# Substitutions in a Minibinder Against a Toxin

A phenylalanine in a loop of the target, a toxin, lies between side chains from both interface helices of an 84-residue minibinder. We examine how substitutions in the binder change its fit to this ring and the surrounding site. All structures and outcomes are computational predictions, not measurements.

Target sequence (possibly a single domain): MSTKAIVKSFLQELKQIIKTWDIFFVNRPKNSVQDLADLGITANSRKEIIAQLEIEDYCEGPLPETQFNGKELWIFGKIIKKQEVYIKLTISSATNNAICISFHKAEHPMEFPFKQEIEKL

Starting binder: NNNLSKEERISKYYDLLFNDTIAIFAILKGIFGPKQLKAAQRVLQDVNEKAEPKTLEDVLKSRKEMIDKLIELKEKHDEEEKLQ

This is the structural model for those sequences.
């Protein structure tokens, strides 16, 4: 299976799970939603952003997950008001629930393997 | 005795409480239907989001709050079922 096909499959499963059981957000000091206020992001809008992720937003994964008994880690990025936002996701092995492990401003430039470089032809 | 930074040690208590959240929800999946599970998820996430655990005792207190609120949710649901 291609990485692109696997990412499509993950996003499809993720969106289905969010509709059924919603999504849990790991509450860490680093994940303060208040640090995102200048981007217009609230606690509720995080769910909308994750539900609208596309293949072009993919950055990295699958990676091993060891902290939350998850299947695999998936890293996505979203550009909001010219700021890259780092989003790390997994699906719980125990409950088959969506878990957002990280949702914060990127600390380093992110790479988007499937994003088109079409601004210059 | 930890090699972890101060920030990482505090994050461990947050992660412990989150793992409690998931474990409690796993139990409820065998008991509640989809509508009640969505309500339960909201209750659990609300307690988790407001917690600022700095000790194991803080984690255990938040766990107790989760359980207490879920008992209230179950009692309300059972009362509503009886009225129909």
């Amino acid at each position: 299976m291609s990485t692109k096909a696997i990412v499509k499959s993950f996003l499809q499963e993720l969106k289905q799970i969010i509709k059924t059981w919603d999504i849990f957000f790991v509450n860490r000091p680093k994940n303060s939603v208040q640090d995102l206020a200048d981007l217009g992001i609230t606690a509720n809008s995080r769910k909308e952003i994750i539900a609208q992720l596309e293949i072009e937003d993919y950055c990295e994964g699958p990676l091993p997950e060891t902290q939350f008994n998850g299947k695999e880690l998936w890293i996505f990025g979203k550009i909001i008001k010219k700021q890259e936002v780092y989003i790390k996701l997994t699906i719980s092995s125990a409950t088959n629930n969506a878990i957002c492990i990280s949702f914060h401003k990127a600390e380093h430039p992110m790479e988007f393997p499937f994003k088109q470089e079409i601004e210059k032809l | 005795n930890n090699n972890l930074s101060k920030e990482e040690r505090i994050s461990k208590y947050y992660d412990l409480l989150f793992n409690d959240t998931i474990a409690i929800f796993a139990i409820l999946k065998g008991i509640f239907g989809p509508k009640q599970l969505k309500a339960a998820q909201r209750v659990l996430q609300d307690v988790n989001e407001k917690a600022e655990p700095k000790t194991l005792e803080d984690v255990l207190k938040s766990r107790k709050e989760m359980i207490d609120k879920l008992i209230e949710l179950k009692e309300k649901h059972d009362e509503e079922e009886k009225l129909q």

That phenylalanine is target F24. Residues belong to the binder unless labelled as the target's. Each candidate is made from, and compared with, the parent sequence, meaning the best design so far.

## F to T at position 25, K to E at 29, A to T at 51

The model suggests that these substitutions leave affinity far lower. In the parent sequence, F25 and K29 of helix 1 together cover target W21, F24, T95 and N97, while the A51 backbone in helix 2 hydrogen-bonds to target N27. The candidate cannot be placed reliably, so the cause is unresolved.

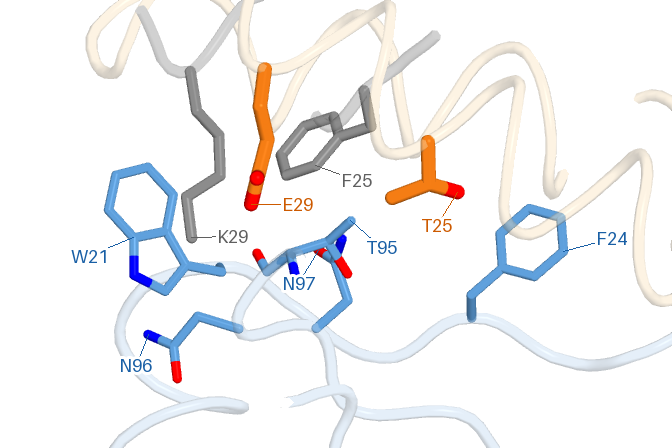
K to E at 29 and F to T at 25 (old side chains gray, new orange) near target W21, F24 and T95 (blue). The close-ups each come from a single predicted structure, whose polar contacts are dashed; the text goes by what most predictions agree on, which may be fewer bonds.

## Y to F at position 14, F to D at 18, F to N at 25

Our model suggests that this combination severely hinders recognition. F18 of helix 1 normally nestles among target F24, F25, V26, F68 and I99. Burying aspartate there would probably be costly, but no dependable structure emerges, and the other substitutions may contribute.

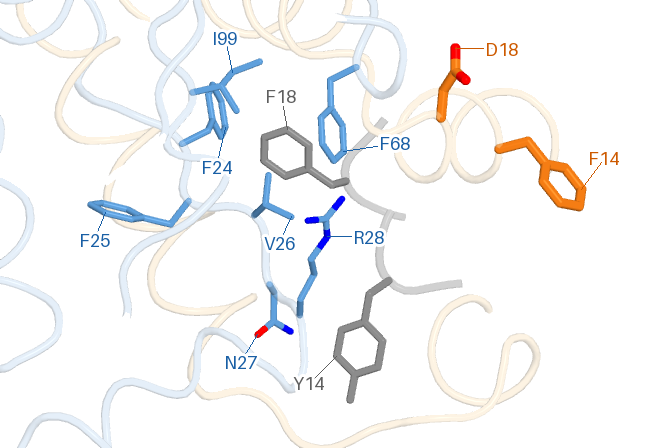
F to D at 18 and Y to F at 14, overlaid on the parent pose near target F24, N27 and F68.

## T to I at position 21, F to R at 25

This candidate is predicted to associate less readily. Both positions still touch target F24, and arginine adds a hydrogen bond to target N97, so the contacts do not explain the decline.

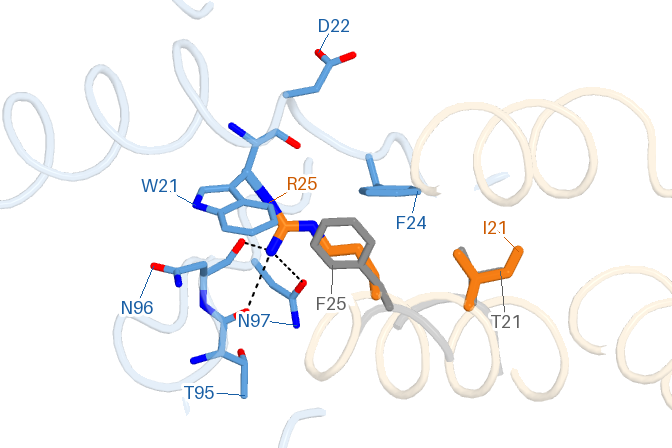
F to R at 25 and T to I at 21 near target F24 and N97.

## K to D at position 29

With aspartate here, predicted binding falls sharply. K29 lies against target W21 and hydrogen-bonds to the backbone of target T95. The candidate has no reliable placement, but a short carboxylate presumably can do neither job.

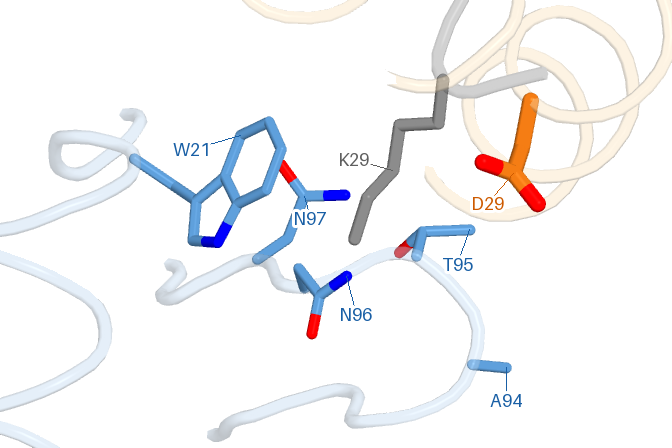
K to D at 29 near target W21 and T95.

## F to K at position 25, L to A at 37, E to D at 49

Modelled affinity ends up far lower. The substitutions remove the F25 ring, trim L37 where it meets target W21, and shorten the acid paired with target R46. Without a trustworthy complex, we cannot apportion the loss.

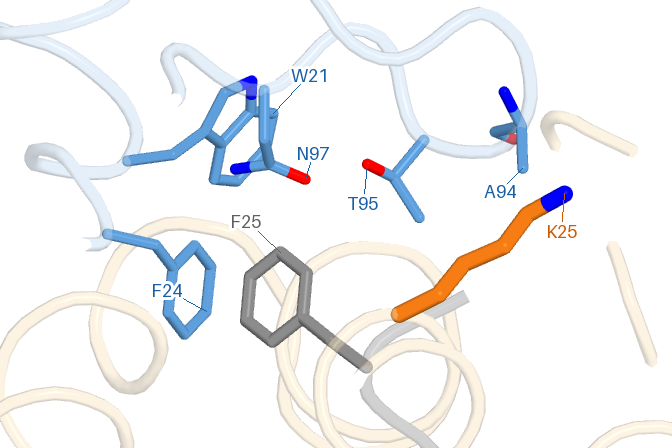
F to K at 25, overlaid on the parent pose near target F24 and N97.

## N to W at position 19

Our model suggests that tryptophan enhances recognition. N19 of helix 1 only grazes target Q67 and F68, whereas W19 rests on target F68 and N69, plausibly burying more surface. Elsewhere, S11 and Q41 gain hydrogen bonds while I22 loses packing. This candidate becomes the parent sequence.

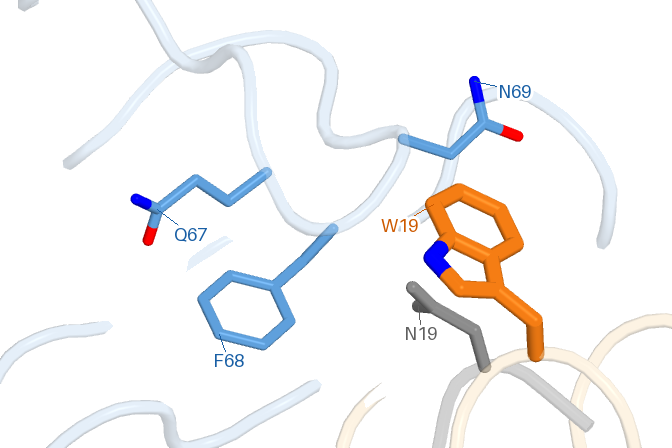
N to W at 19 near target Q67, F68 and N69.

## K to Y at position 29, N to Y at 48

This candidate is expected to associate far less readily. It gives up the lysine that reaches target T95 and the helix 2 asparagine beside target F24 and N27. Its placement is uncertain, and either tyrosine could be responsible.

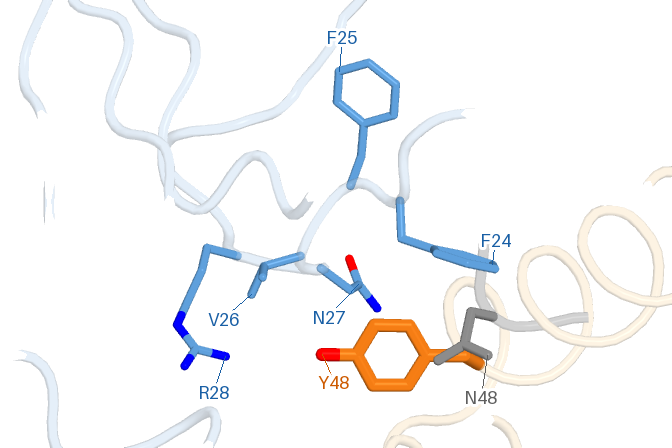
N to Y at 48 near target F24, V26 and N27.

## E to Y at position 7, Y to M at 14

With these helix 1 substitutions, computed binding drops steeply. Position 7 trades a salt bridge with target K30 for contact with target P29, which position 14 no longer reaches. Both the lost charge pair and the lost ring at 14 may matter.

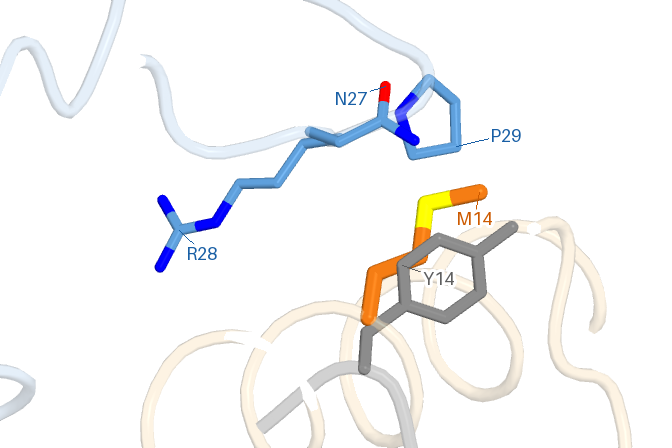
Y to M at 14 near target N27, R28 and P29.

## P to E at position 34

The model suggests that glutamate lowers affinity. P34 of helix 2 skims target T20 and W21, while E34 settles against target T20. That contact does not explain the decline, though hydrogen bonds lost at S11 and Q41 might.

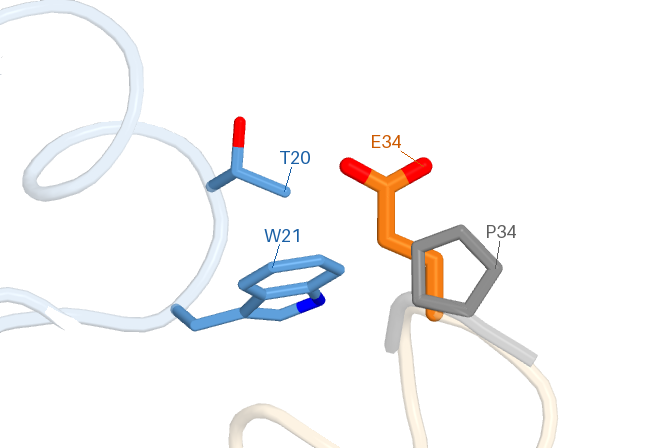
P to E at 34 near target T20 and W21.

## N to K at position 48

In our model, lysine greatly hinders recognition. It bonds to the backbone of target F25, but position 48 loses its packing against target F24 and its backbone bond to target N27. R42 also loses a salt bridge with target D22, suggesting that helix 2 sits differently.

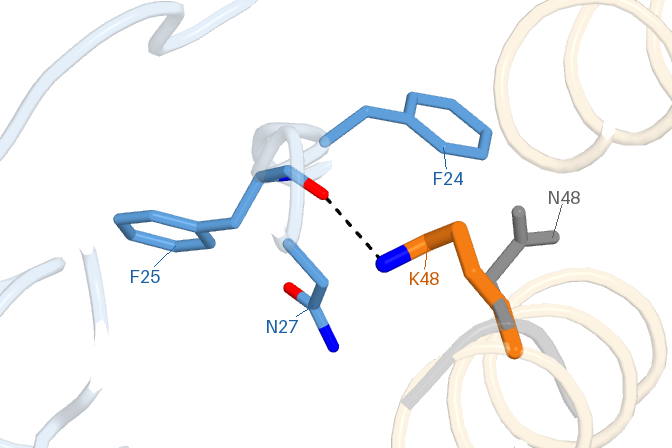
N to K at 48 near target F24, F25 and N27.

## T to V at position 21, F to H at 25, Q to I at 45

Predicted association is much poorer. V21 still meets target F24, but H25 touches only that ring, abandoning target W21, T95 and N97. I45 loses steady contact, and its nonpolar side chain cannot reproduce glutamine's hydrogen bond to the backbone of target F25.

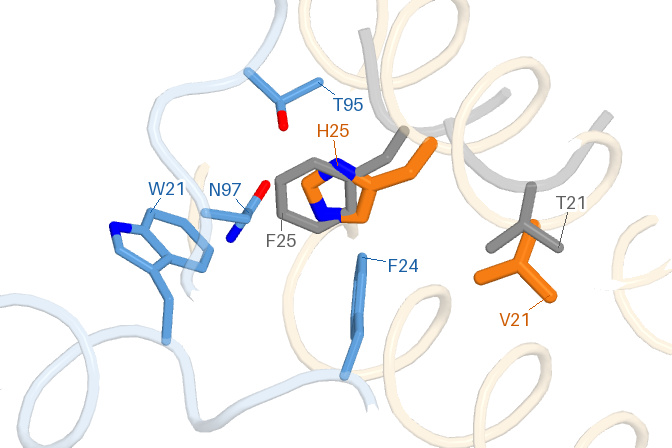
F to H at 25 and T to V at 21 near target W21, F24 and N97.

## K to P at position 38, A to S at 51

If these substitutions are applied, binding is expected to fall. S51 preserves the backbone bond to target N27, but P38 loses lysine's contact with target W21. Proline may also distort helix 2.

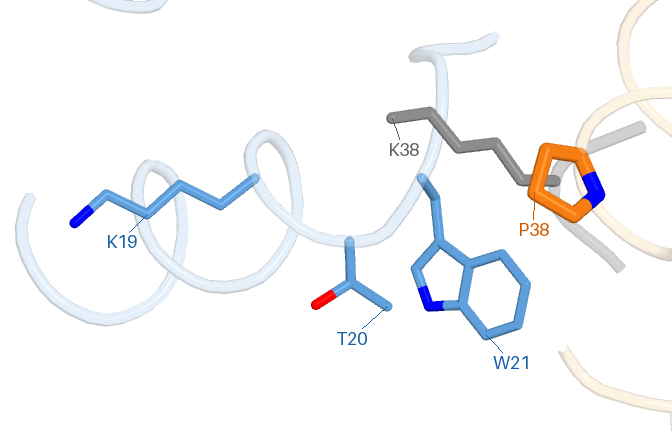
K to P at 38 near target K19, T20 and W21.

## Y to L at position 14, F to Y at 25, L to I at 44

The model puts affinity lower than before. L14 retains target N27 but no longer spans target R28 and P29. Y25 moves from target W21 and T95 toward target F24, with which position 44 loses its faint contact. Reduced coverage is a plausible cause.

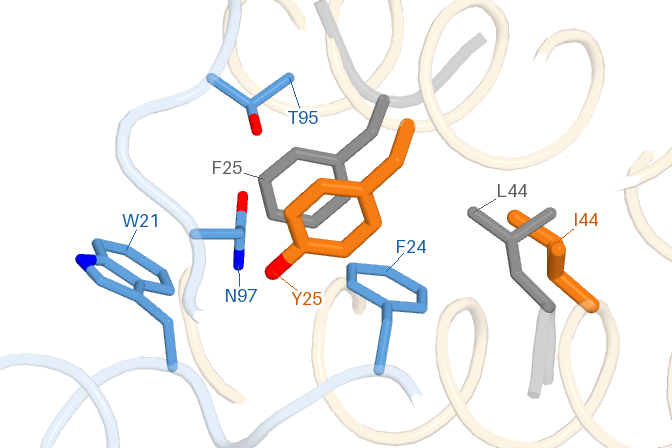
F to Y at 25 and L to I at 44 near target W21, F24 and N97.

## N to Y at position 48, E to D at 49

Our model suggests that this pair enhances recognition. Y48 lies along target V26 and N27, bonding to the latter's backbone. D49 exchanges the salt bridge with target R46 for a hydrogen bond to target N27. Neither substitution is isolated, and both carry forward. Since Y48 can be accommodated, the earlier double-tyrosine candidate probably suffers from losing K29.

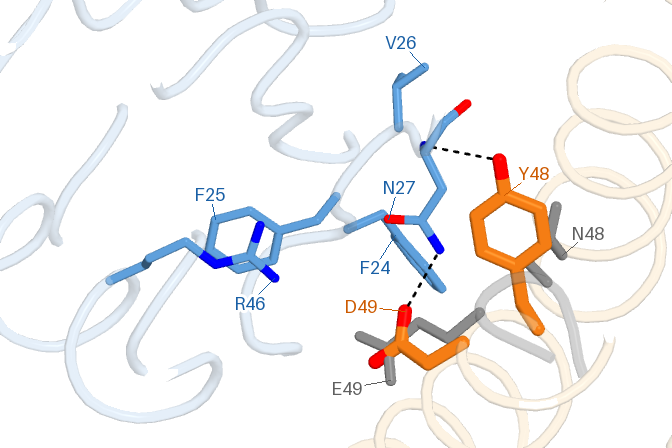
N to Y at 48 and E to D at 49 near target V26, N27 and R46.

## F to Y at position 18, I to H at 22, Q to L at 41

This candidate is predicted to associate far less readily. Y18 bonds to the backbone of target F68 but loses target F25 and I99, and H22 leaves target F24. This hydrophobic patch may tolerate polar groups poorly. L41 also forfeits the hydrogen bond to the backbone of target I23.

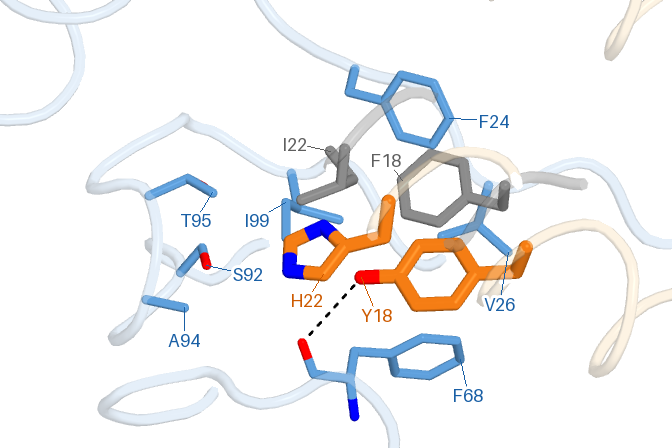
F to Y at 18 and I to H at 22 near target F24, F68 and I99.

## I to L at position 22, F to K at 25, Q to H at 41

With these substitutions, modelled binding goes down. Yet L22 adds target N97 and I99, K25 hydrogen-bonds to target W21 and N97, and H41 preserves the bond to target I23. The contacts give no clear explanation, though replacing a ring with a charge may be costly.

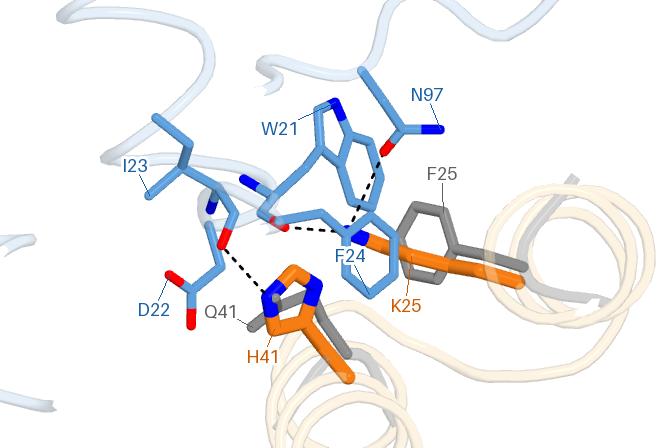
Q to H at 41 and F to K at 25 near target W21, I23 and N97.

## P to E at position 34, with Y48 and D49 present

The model suggests that glutamate now leaves affinity about where it was. E34 again meets target T20, this time without losses elsewhere, so its effect appears to depend on context. The parent sequence keeps proline.

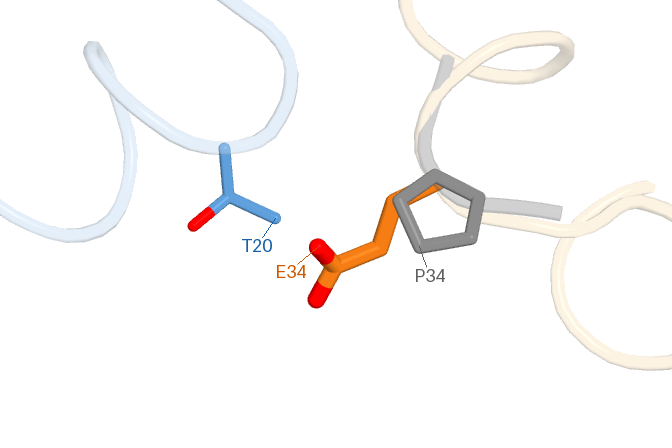
P to E at 34 near target T20.

## Y to Q at position 14, F to I at 18

In our model, this pair strongly hinders recognition. Q14 offers a bond to the backbone of target N27 in place of broad packing, and I18 retains only target F68. The smaller side chains apparently cannot cover what the rings do.

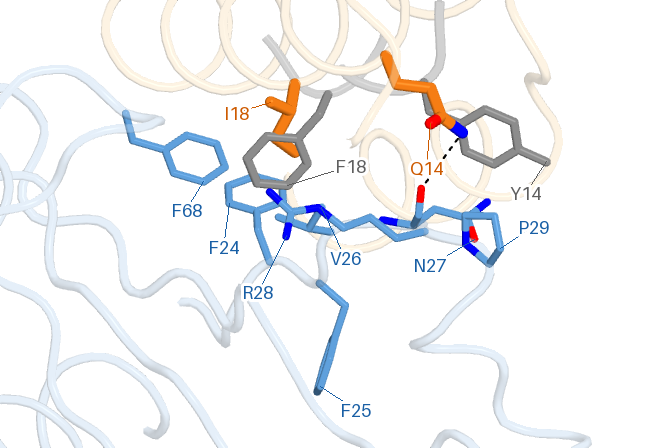
F to I at 18 and Y to Q at 14 near target F24, N27 and F68.

## W to N at position 19, T to M at 21, Q to H at 41

This candidate is predicted to associate more readily, and all three substitutions are kept. N19 surrenders tryptophan's packing, while M21 sets a longer nonpolar chain against target F24. H41 adds packing against target I23 and keeps the bond to its backbone, and K29 gains a bond to target N97. The individual contributions cannot be separated.

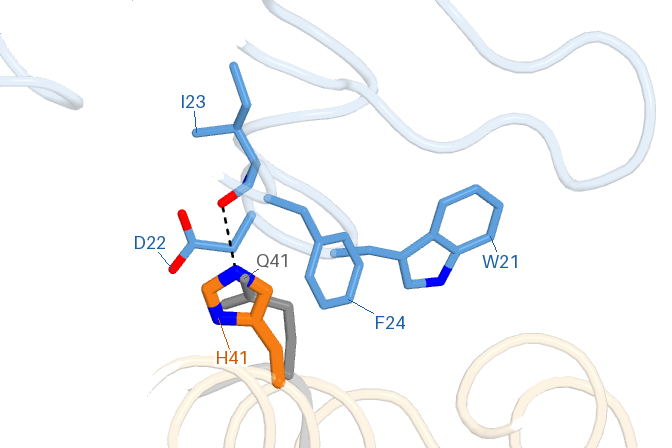
Q to H at 41 near target D22, I23 and F24.

## What the target wants from a binder

That last candidate is the best overall, with far better predicted binding than the start. It differs from the start by M21, H41, Y48 and D49.

Final binder: NNNLSKEERISKYYDLLFNDMIAIFAILKGIFGPKQLKAAHRVLQDVYDKAEPKTLEDVLKSRKEMIDKLIELKEKHDEEEKLQ

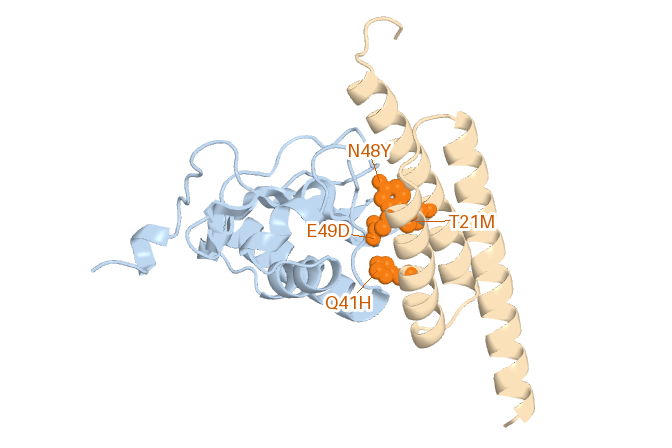
The final complex, with the target pale blue, the binder pale orange and side chains differing from the start as orange spheres.

On helix 1, the predictions favor aromatic rings: Y14 across target N27 to P29, F18 in the hydrophobic cluster, and F25 between target W21, F24 and N97. Nonpolar M21 and I22 help enclose target F24. Position 29 favors lysine's length and hydrogen-bonding tip, while the acids E7 and D15 pair with target K30 and R28.

On helix 2, they favor side chains that both pack against the target loop and hydrogen-bond to its backbone: H41 at target I23, Q45 at target F25 and Y48 at target N27.

The clearest substitutions to avoid, each predicted to be very costly alone, are aspartate at 29 and lysine at 48. From combined substitutions, and so less certainly, the predictions also disfavor replacing the rings at 14, 18 and 25, purely nonpolar side chains at 41 and 45, and proline at 38.